Client: Which surface of the target does this minibinder cover? The target is YhcF, a GntR family DNA-binding transcriptional regulator from Clostridia.

Its sequence is: MLVTIDFNSEEAIYIQLCNQIIIGIATAQIREGDNLPSVRELADNIGINMHTVNKAYGILRQEGYLKLDRRKGAVIAVEVDKYNALTELMSEMQVILAKAVCRNISKNEVYELVDKVFEQYSCQERKGGTE

The 69-residue starting design is: PRPGESYEEMWERSDAEDRPALARRFEAQGERVSPKNGILTVEMPAALGASEEDWQDFLALVRELRASQ

In silico complex, binder last:
Amino acid sequence: MLVTIDFNSEEAIYIQLCNQIIIGIATAQIREGDNLPSVRELADNIGINMHTVNKAYGILRQEGYLKLDRRKGAVIAVEVDKYNALTELMSEMQVILAKAVCRNISKNEVYELVDKVFEQYSCQERKGGTE
Amino acid sequence: PRPGESYEEMWERSDAEDRPALARRFEAQGERVSPKNGILTVEMPAALGASEEDWQDFLALVRELRASQ
Repeated sequence: MLVTIDFNSEEAIYIQLCNQIIIGIATAQIREGDNLPSVRELADNIGINMHTVNKAYGILRQEGYLKLDRRKGAVIAVEVDKYNALTELMSEMQVILAKAVCRNISKNEVYELVDKVFEQYSCQERKGGTE
Repeated sequence: PRPGESYEEMWERSDAEDRPALARRFEAQGERVSPKNGILTVEMPAALGASEEDWQDFLALVRELRASQ
């Protein structure tokens, strides 16, 4: 899996890491049960502080995307709590959609964007699924 | 963290230190740093499993995140 860092972005590097790992799971580039590299291994590979990678892994654990395993280290493990996930998604979407409305983006344009994003995930899941 | 530094201050300092380090790595690859060229791509390394030191570092972070709200 490739990791892309925009070191000129205002977005903190640890947030960029979190987002790419989550997208990597959603696109099946990394899967449930896969090992992530140690904090030291990833920090050395990218050339950033271990504290930055630690923060990202800590957030991913807190948000239910990885677990700690004494032998394996950080392991991809997604908590399934659909009700809480939908509630959080609704809360975040309120602001995202309000910004879209302010910019005169129509509901149908938003639906087209949602379809495009899910095609990326659905197509990979269908292709990578056991049939 | 450093003496007298909160965890939040440590993470802000780490982010500030990381950016010039990444810029230097980008320049070493033969690219010039500019607002539009500030993107570094690397392949995620193979996981080698956790050493005892790696495990203790990870546990310390989990305790810190629980303490910082």

Consultant: It covers the target's N-terminal strand and the neighbouring helices and loops. A binder strand pairs with target Val3 and Ile5, the binder's first helix lies across target Phe7 and Ile48, and its second runs past target Arg40, Tyr57 and Leu68. All structures and binding effects here are computed, not measured. Each candidate is built on and compared with the template, the best design so far.

Client: Is a candidate with Leu22Gln and Phe58Leu predicted to bind less well than the starting template?

Consultant: Yes, its predicted binding is far weaker. In the template, Leu22 on the first helix rests against target Ile5, Phe7 and Ile48, while Phe58 on the second meets target Val39, Tyr57 and Leu68. The candidate has no reliable bound arrangement, so its contacts are unknown. A polar amide may suit a greasy patch poorly, but this pair cannot separate the edits.

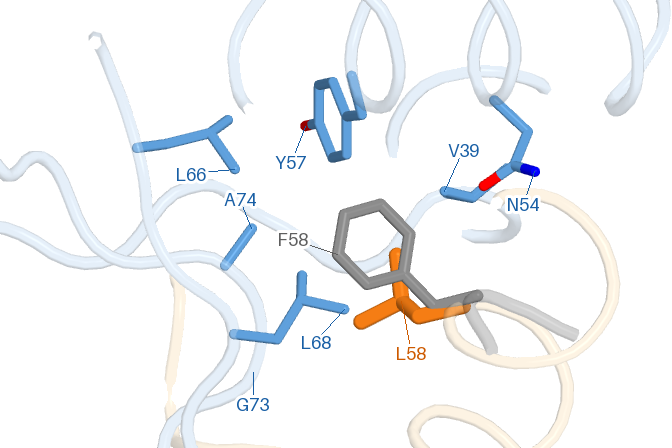
Binder edit Phe58Leu near target Val39, Tyr57 and Leu68, with the old side chain gray, the new one orange and target residues blue. Throughout, dashed lines are the polar contacts of just the one model drawn; some don't hold up in repeat predictions, and the text doesn't count them.

Client: If Ala23Tyr and Ser34Thr were the only differences from the template, would binding remain the same?

Consultant: No, it is predicted to decrease. Binder Ala23 touches target Phe7 from the first helix, and the backbone of binder loop residue Ser34 hydrogen-bonds to target Asn8. The edited binder cannot be placed with confidence. Tyrosine might crowd Phe7, though threonine could also disturb the loop.

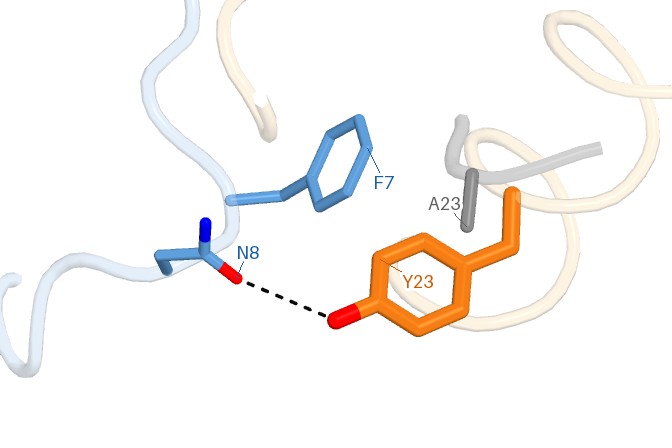
Binder edit Ala23Tyr beside target Phe7 and Asn8.

Client: Can I order Asp54Ala with Phe58Leu without worrying about losing binding?

Consultant: No, predicted binding drops sharply, and no dependable complex emerges. Binder Asp54, on the second helix, hydrogen-bonds to target Ser38 and forms a salt bridge with target Arg40. Alanine can do neither, which may matter, but the binder loses its nearby Phe58 ring at the same time.

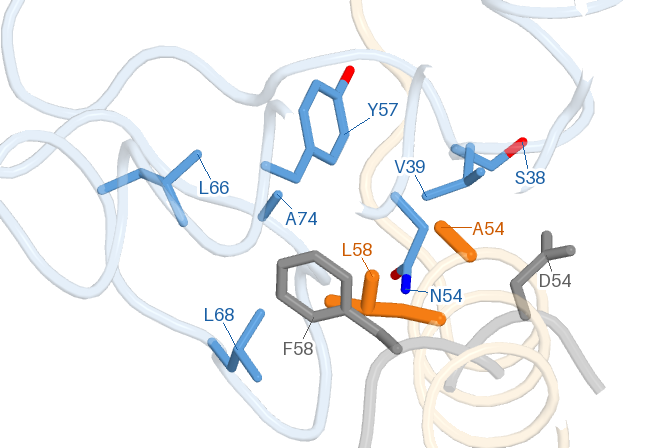
Binder edits Asp54Ala and Phe58Leu with target Ser38, Val39, Tyr57 and Leu68.

Client: How does Trp11Tyr look for binding?

Consultant: Unremarkable, with predicted binding about unchanged. Tyrosine on the first helix lies against target His51 and Lys55 just as tryptophan does, so the smaller aromatic seems sufficient. Elsewhere, binder Val33 picks up target Phe7, and binder Asp54 loses its hydrogen bond to target Ser38. The template keeps tryptophan.

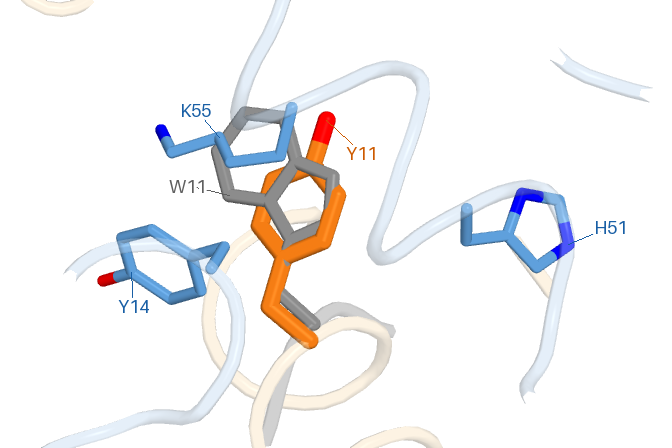
Binder edit Trp11Tyr near target Tyr14, His51 and Lys55.

Client: What do Arg25Val and Phe26Ile do to the strength of the complex?

Consultant: They weaken it greatly in the prediction. From the first helix, Arg25 hydrogen-bonds to the target backbone at Asn45 and Ile46, and Phe26 leans on target Phe7. The new contacts are too uncertain to read. Valine cannot supply those bonds, isoleucine lacks the ring, and both are beta-branched, which helices tend to disfavor. Either edit could be responsible.

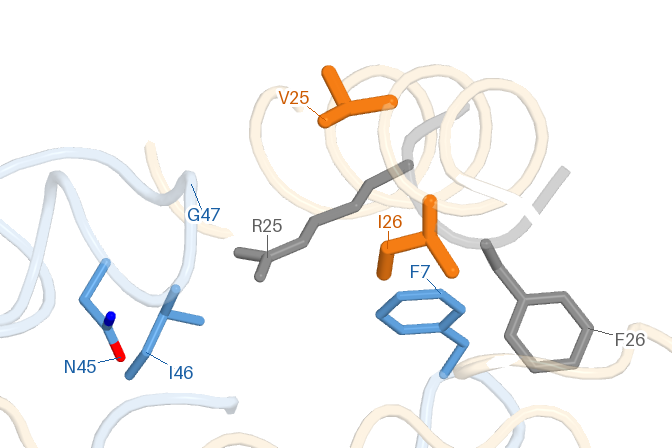
Binder edits Arg25Val and Phe26Ile with target Phe7, Asn45 and Ile46.

Client: Does Phe58Asn weaken or strengthen binding?

Consultant: Neither; it is expected to stay about steady. Asparagine retains the contact with target Leu68 but gives up target Val39 and Tyr57, while binder Val33 gains target Phe7. Despite its snug appearance, the ring seems dispensable in this template, which stays unchanged.

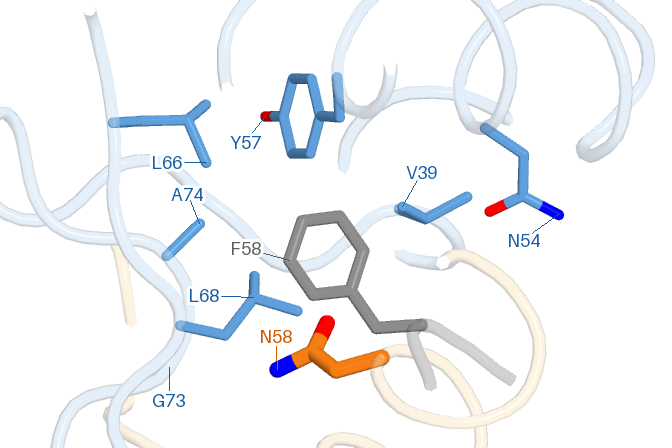
Binder edit Phe58Asn among target Val39, Tyr57 and Leu68.

Client: Would the Leu22Tyr candidate be expected to bind less well than the template?

Consultant: Yes, binding is expected to be much weaker. Leucine fits among target Ile5, Phe7 and Ile48, whereas the tyrosine candidate has no trustworthy placement. I infer that this hydrophobic site has little room for a longer, rigid ring with a polar tip.

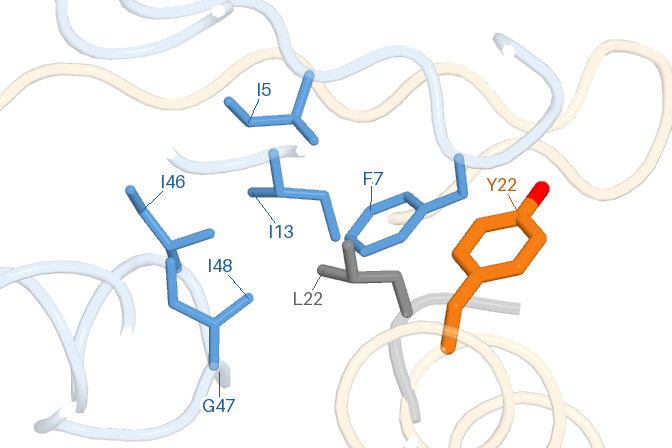
Binder edit Leu22Tyr facing target Ile5, Phe7 and Ile48.

Client: If Arg66Lys were the only difference, would binding remain the same?

Consultant: Yes, predicted binding is about the same. Neither side chain holds a lasting target contact from this end of the second helix, and the charge is conserved. Some contacts shift elsewhere, including loss of the salt bridge from binder Glu52 to target Arg70, without evident cost. Arginine stays.

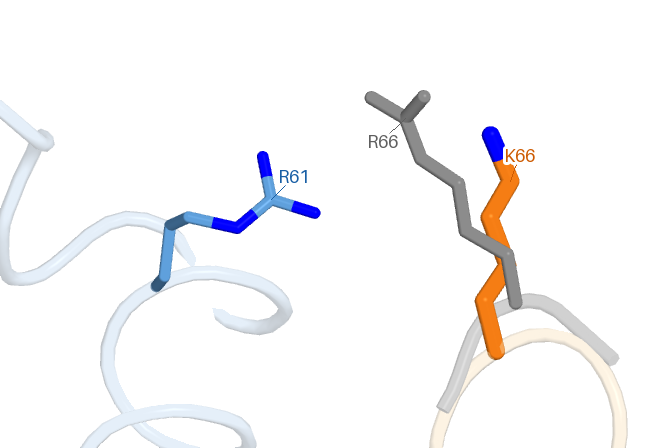
Binder edit Arg66Lys near target Arg61.

Client: Can I order Ala46Trp without risking binding?

Consultant: No, binding is expected to drop. Alanine in this binder loop only grazes target Pro37 and Glu41, and tryptophan merely brushes target Ile30 and Asn35. Hydrogen bonds from binder Thr41 to target Thr4 and binder Asp54 to target Ser38 disappear. Perhaps the bulk unsettles the loop without finding a pocket.

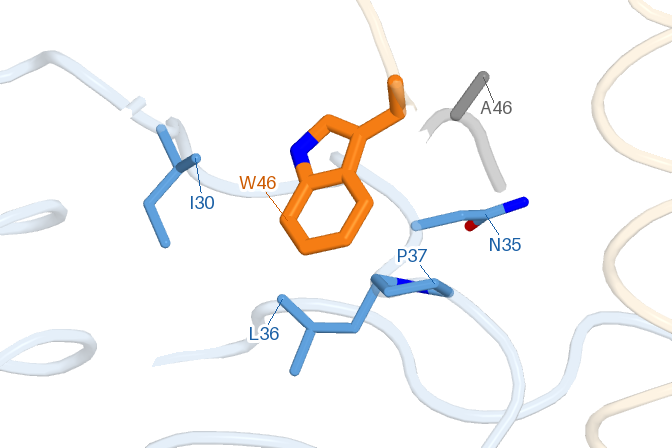
Binder edit Ala46Trp with target Ile30, Asn35 and Pro37.

Client: How does Phe58Leu look on its own?

Consultant: Unremarkable: computed binding hardly moves, so the template stands. Leucine keeps target Leu68 and trades target Val39 and Tyr57 for Gly73. This suggests that the earlier large losses involving Phe58Leu stem from Leu22Gln and Asp54Ala, either alone or in combination with it.

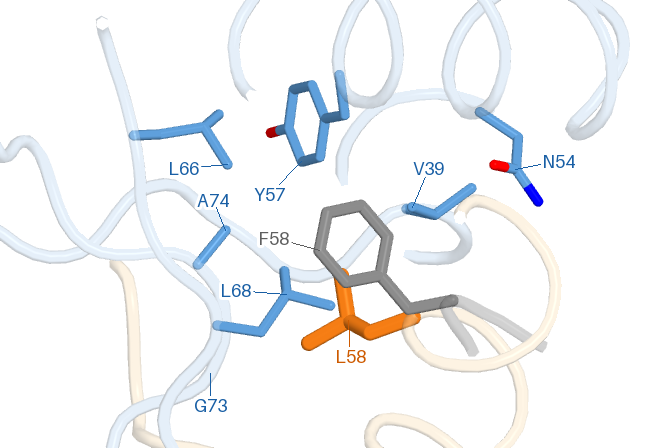
Binder edit Phe58Leu with target Val39, Tyr57, Leu68 and Gly73.

Client: What do Leu61Met and Leu65Asn do to the strength of the complex?

Consultant: They are predicted to strengthen it, and both enter the template. On the second helix, Leu61 meets target Asn54, Lys55 and Gly58; methionine leaves Lys55 and reaches target Tyr57 and Leu68. Binder Leu65 rests on target Gly58, whereas asparagine only skims it and target Gln62. Flexible methionine may fill the hydrophobic space better, but neither edit is isolated, so the credit belongs to the pair.

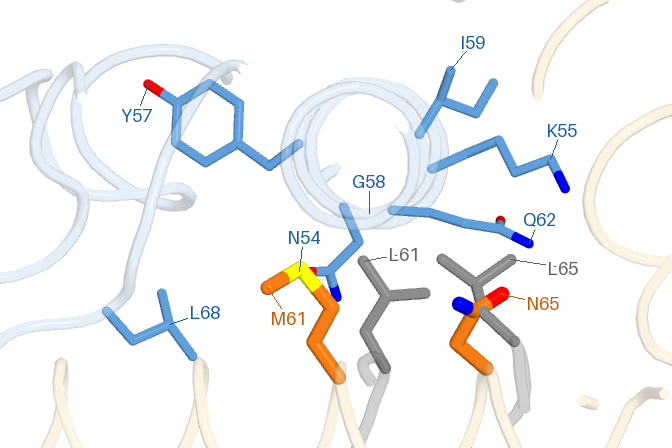
Binder edits Leu61Met and Leu65Asn along target Asn54, Tyr57, Gly58, Gln62 and Leu68.

Client: Does Gly38Ser weaken or strengthen binding?

Consultant: It strengthens predicted binding and is carried forward. Glycine, just before the binder strand, makes a backbone hydrogen bond with target Phe7. Serine preserves it, adds a hydrogen bond to target Asp6, and nestles against target Phe7 and Asn8. A small polar side chain plausibly secures this end of the strand pairing, even though binder Ser34 loses its bond to Asn8.

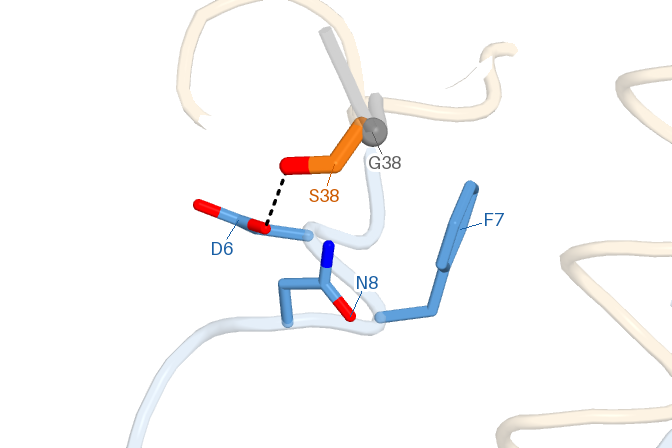
Binder edit Gly38Ser beside target Asp6, Phe7 and Asn8.

Client: Is a candidate with Leu40Lys and Glu43Asp predicted to bind less well than this template?

Consultant: Yes, its computed binding is far weaker. Both edits sit on the binder strand. Like leucine, lysine pairs through its backbone with target Ile5 and touches target Phe7. Aspartate keeps glutamate's contact with target Leu2 and adds a hydrogen bond to the target's Met1 backbone. Elsewhere, binder Glu17 and Asp18 lose hydrogen bonds to target Asn49. Burying a charge beside Phe7 could be costly, but the local contacts don't explain so large a fall or single out an edit.

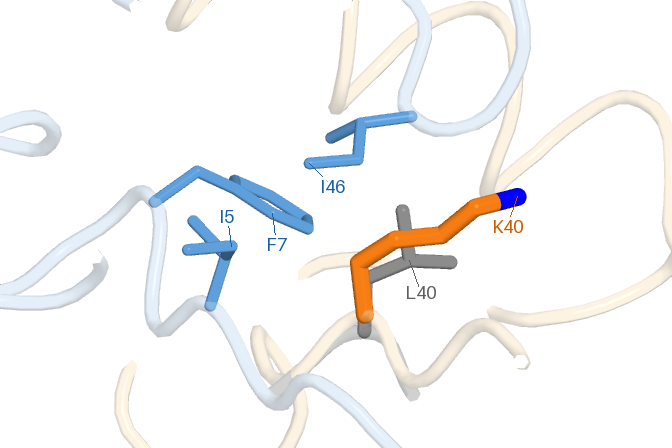
Binder edit Leu40Lys near target Ile5, Phe7 and Ile46.

Client: If Val62Tyr were the only difference, would binding remain the same?

Consultant: No, modelled binding decreases. Both side chains contact target Arg61 from the second helix. Farther off, binder Arg19 slips from target Phe7 and binder Pro45 from target Glu41, but the contacts offer no clear cause.

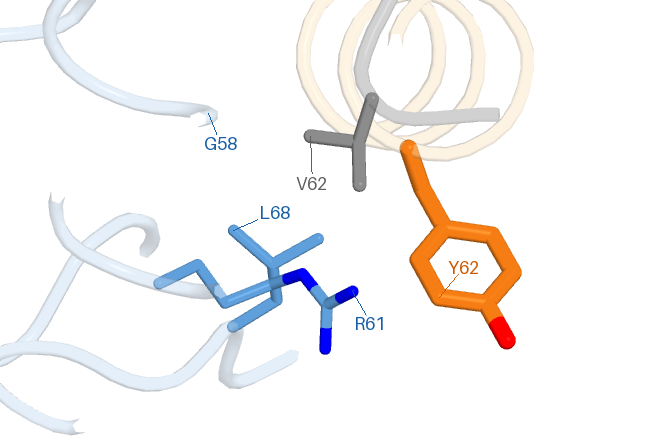
Binder edit Val62Tyr with target Gly58, Arg61 and Leu68.

Client: Can I order Trp55Val without worrying about losing binding?

Consultant: No, binding is predicted to drop. Tryptophan, early in the second helix, spreads over target Leu68, Asp69 and Arg70, while valine scarcely reaches target Arg70 and Gly73. This stretch appears to need a broad side chain to cover it.

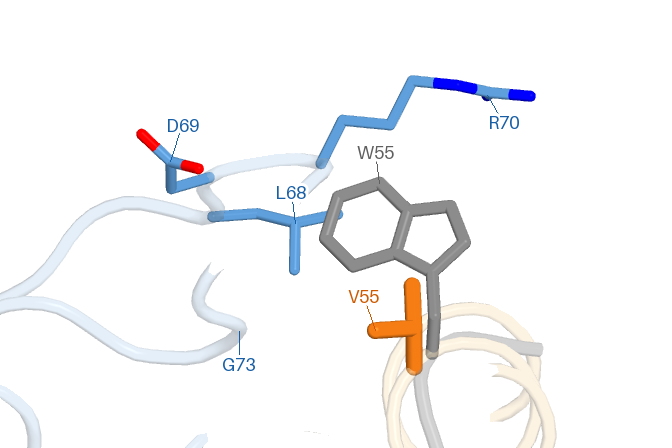
Binder edit Trp55Val beside target Leu68, Asp69, Arg70 and Gly73.

Client: How does Ala47Ile look for binding?

Consultant: Unremarkable, with computed binding about level. Alanine in this binder loop touches target Asn35, Leu36 and Pro37; isoleucine keeps Asn35 and Pro37. The extra bulk seems tolerated without being useful, and the template retains alanine.

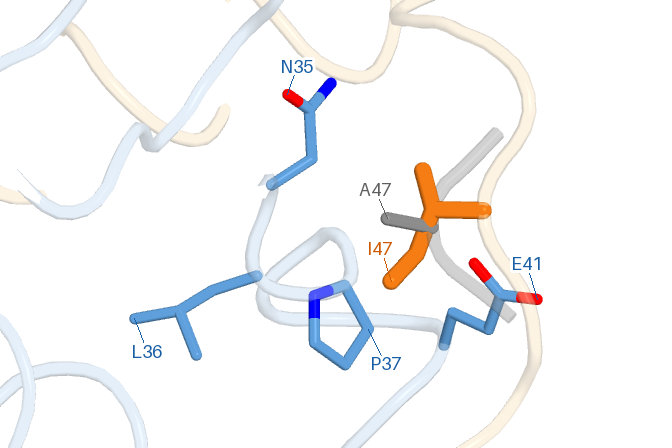
Binder edit Ala47Ile near target Asn35, Leu36 and Pro37.

Client: What does Arg19Tyr do to the strength of the complex?

Consultant: It is expected to weaken it severely. Arginine reaches from the first helix to hydrogen-bond with the target backbone at Phe7, Ser9 and Glu11, and lies against target Phe7 and Ile13. With tyrosine, the binder's position is unresolved. Presumably a lone hydroxyl cannot replace a guanidinium group that engages several points around a loop.

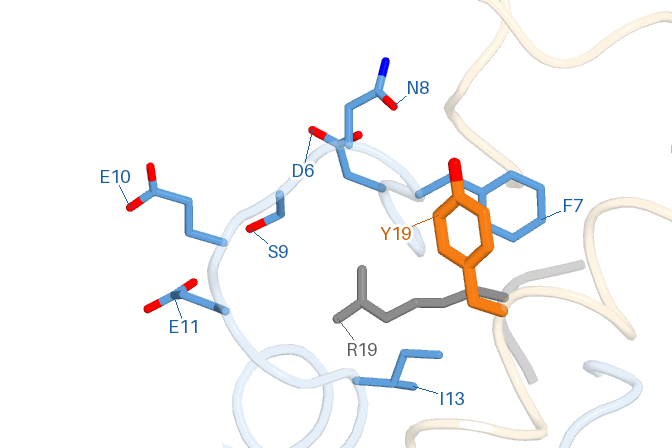
Binder edit Arg19Tyr with target Phe7, Ser9, Glu11 and Ile13.

Client: Does Asn65Phe weaken or strengthen binding?

Consultant: It strengthens modelled binding and joins the template. Where asparagine hardly reaches target Gly58, phenylalanine settles against target Gly58, Ile59 and Gln62. Glycine leaves an open patch on a helix, which a flat ring may cover well. Binder Glu64 also gains hydrogen bonds to target His51 and Asn54, while binder Gln69 loses its bond to target Gln62.

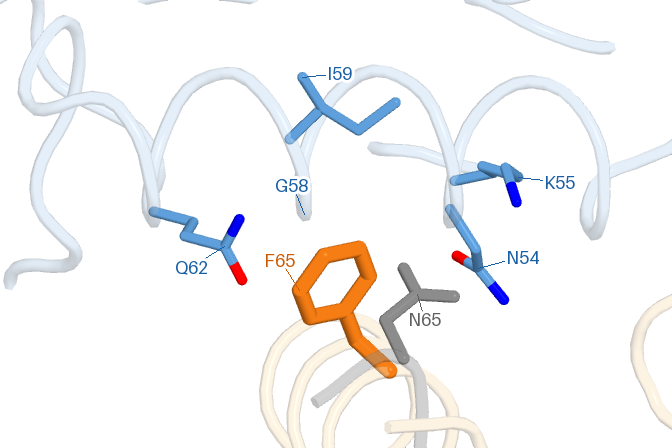
Binder edit Asn65Phe facing target Gly58, Ile59 and Gln62.

Client: Which candidate is best overall?

Consultant: The one carrying Gly38Ser, Leu61Met and, by way of asparagine, Leu65Phe. Its predicted binding is far better than the starting design's, and its interface is modelled with confidence.

Its sequence is: PRPGESYEEMWERSDAEDRPALARRFEAQGERVSPKNSILTVEMPAALGASEEDWQDFLAMVREFRASQ

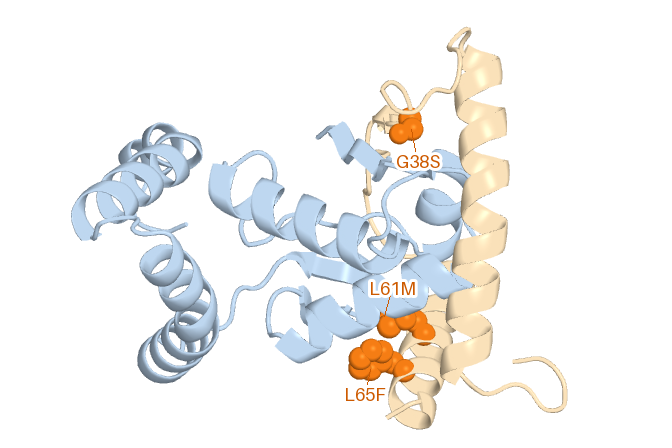
The whole final complex, with the target pale blue, the binder pale orange, and the changed binder side chains Ser38, Met61 and Phe65 as orange spheres.

Client: So what does this target want from a binder?

Consultant: The predictions favor a close fit around target Phe7: arginine at binder position 19 to hold the loop backbone, leucine at 22 for the hydrophobic patch, and serine at 38 to reach target Asp6 beside the paired strands. On the binder's second helix, they favor broad aromatics at 55 and 65, with methionine at 61, although its benefit is seen only in a pair. Paired edits likewise argue for keeping binder Ala23 small, Phe26 and Leu40 hydrophobic, Arg25 able to bond to the target backbone, and Asp54 acidic near target Arg40.

Binder positions 11, 47, 58 and 66 tolerate the replacements tried, with no predicted gain. The changes to avoid are tyrosine at 19, 22 or 62, tryptophan at 46, a small side chain such as valine at 55 and, more tentatively, polar or charged groups at 22 and 40, where the binder meets target Phe7.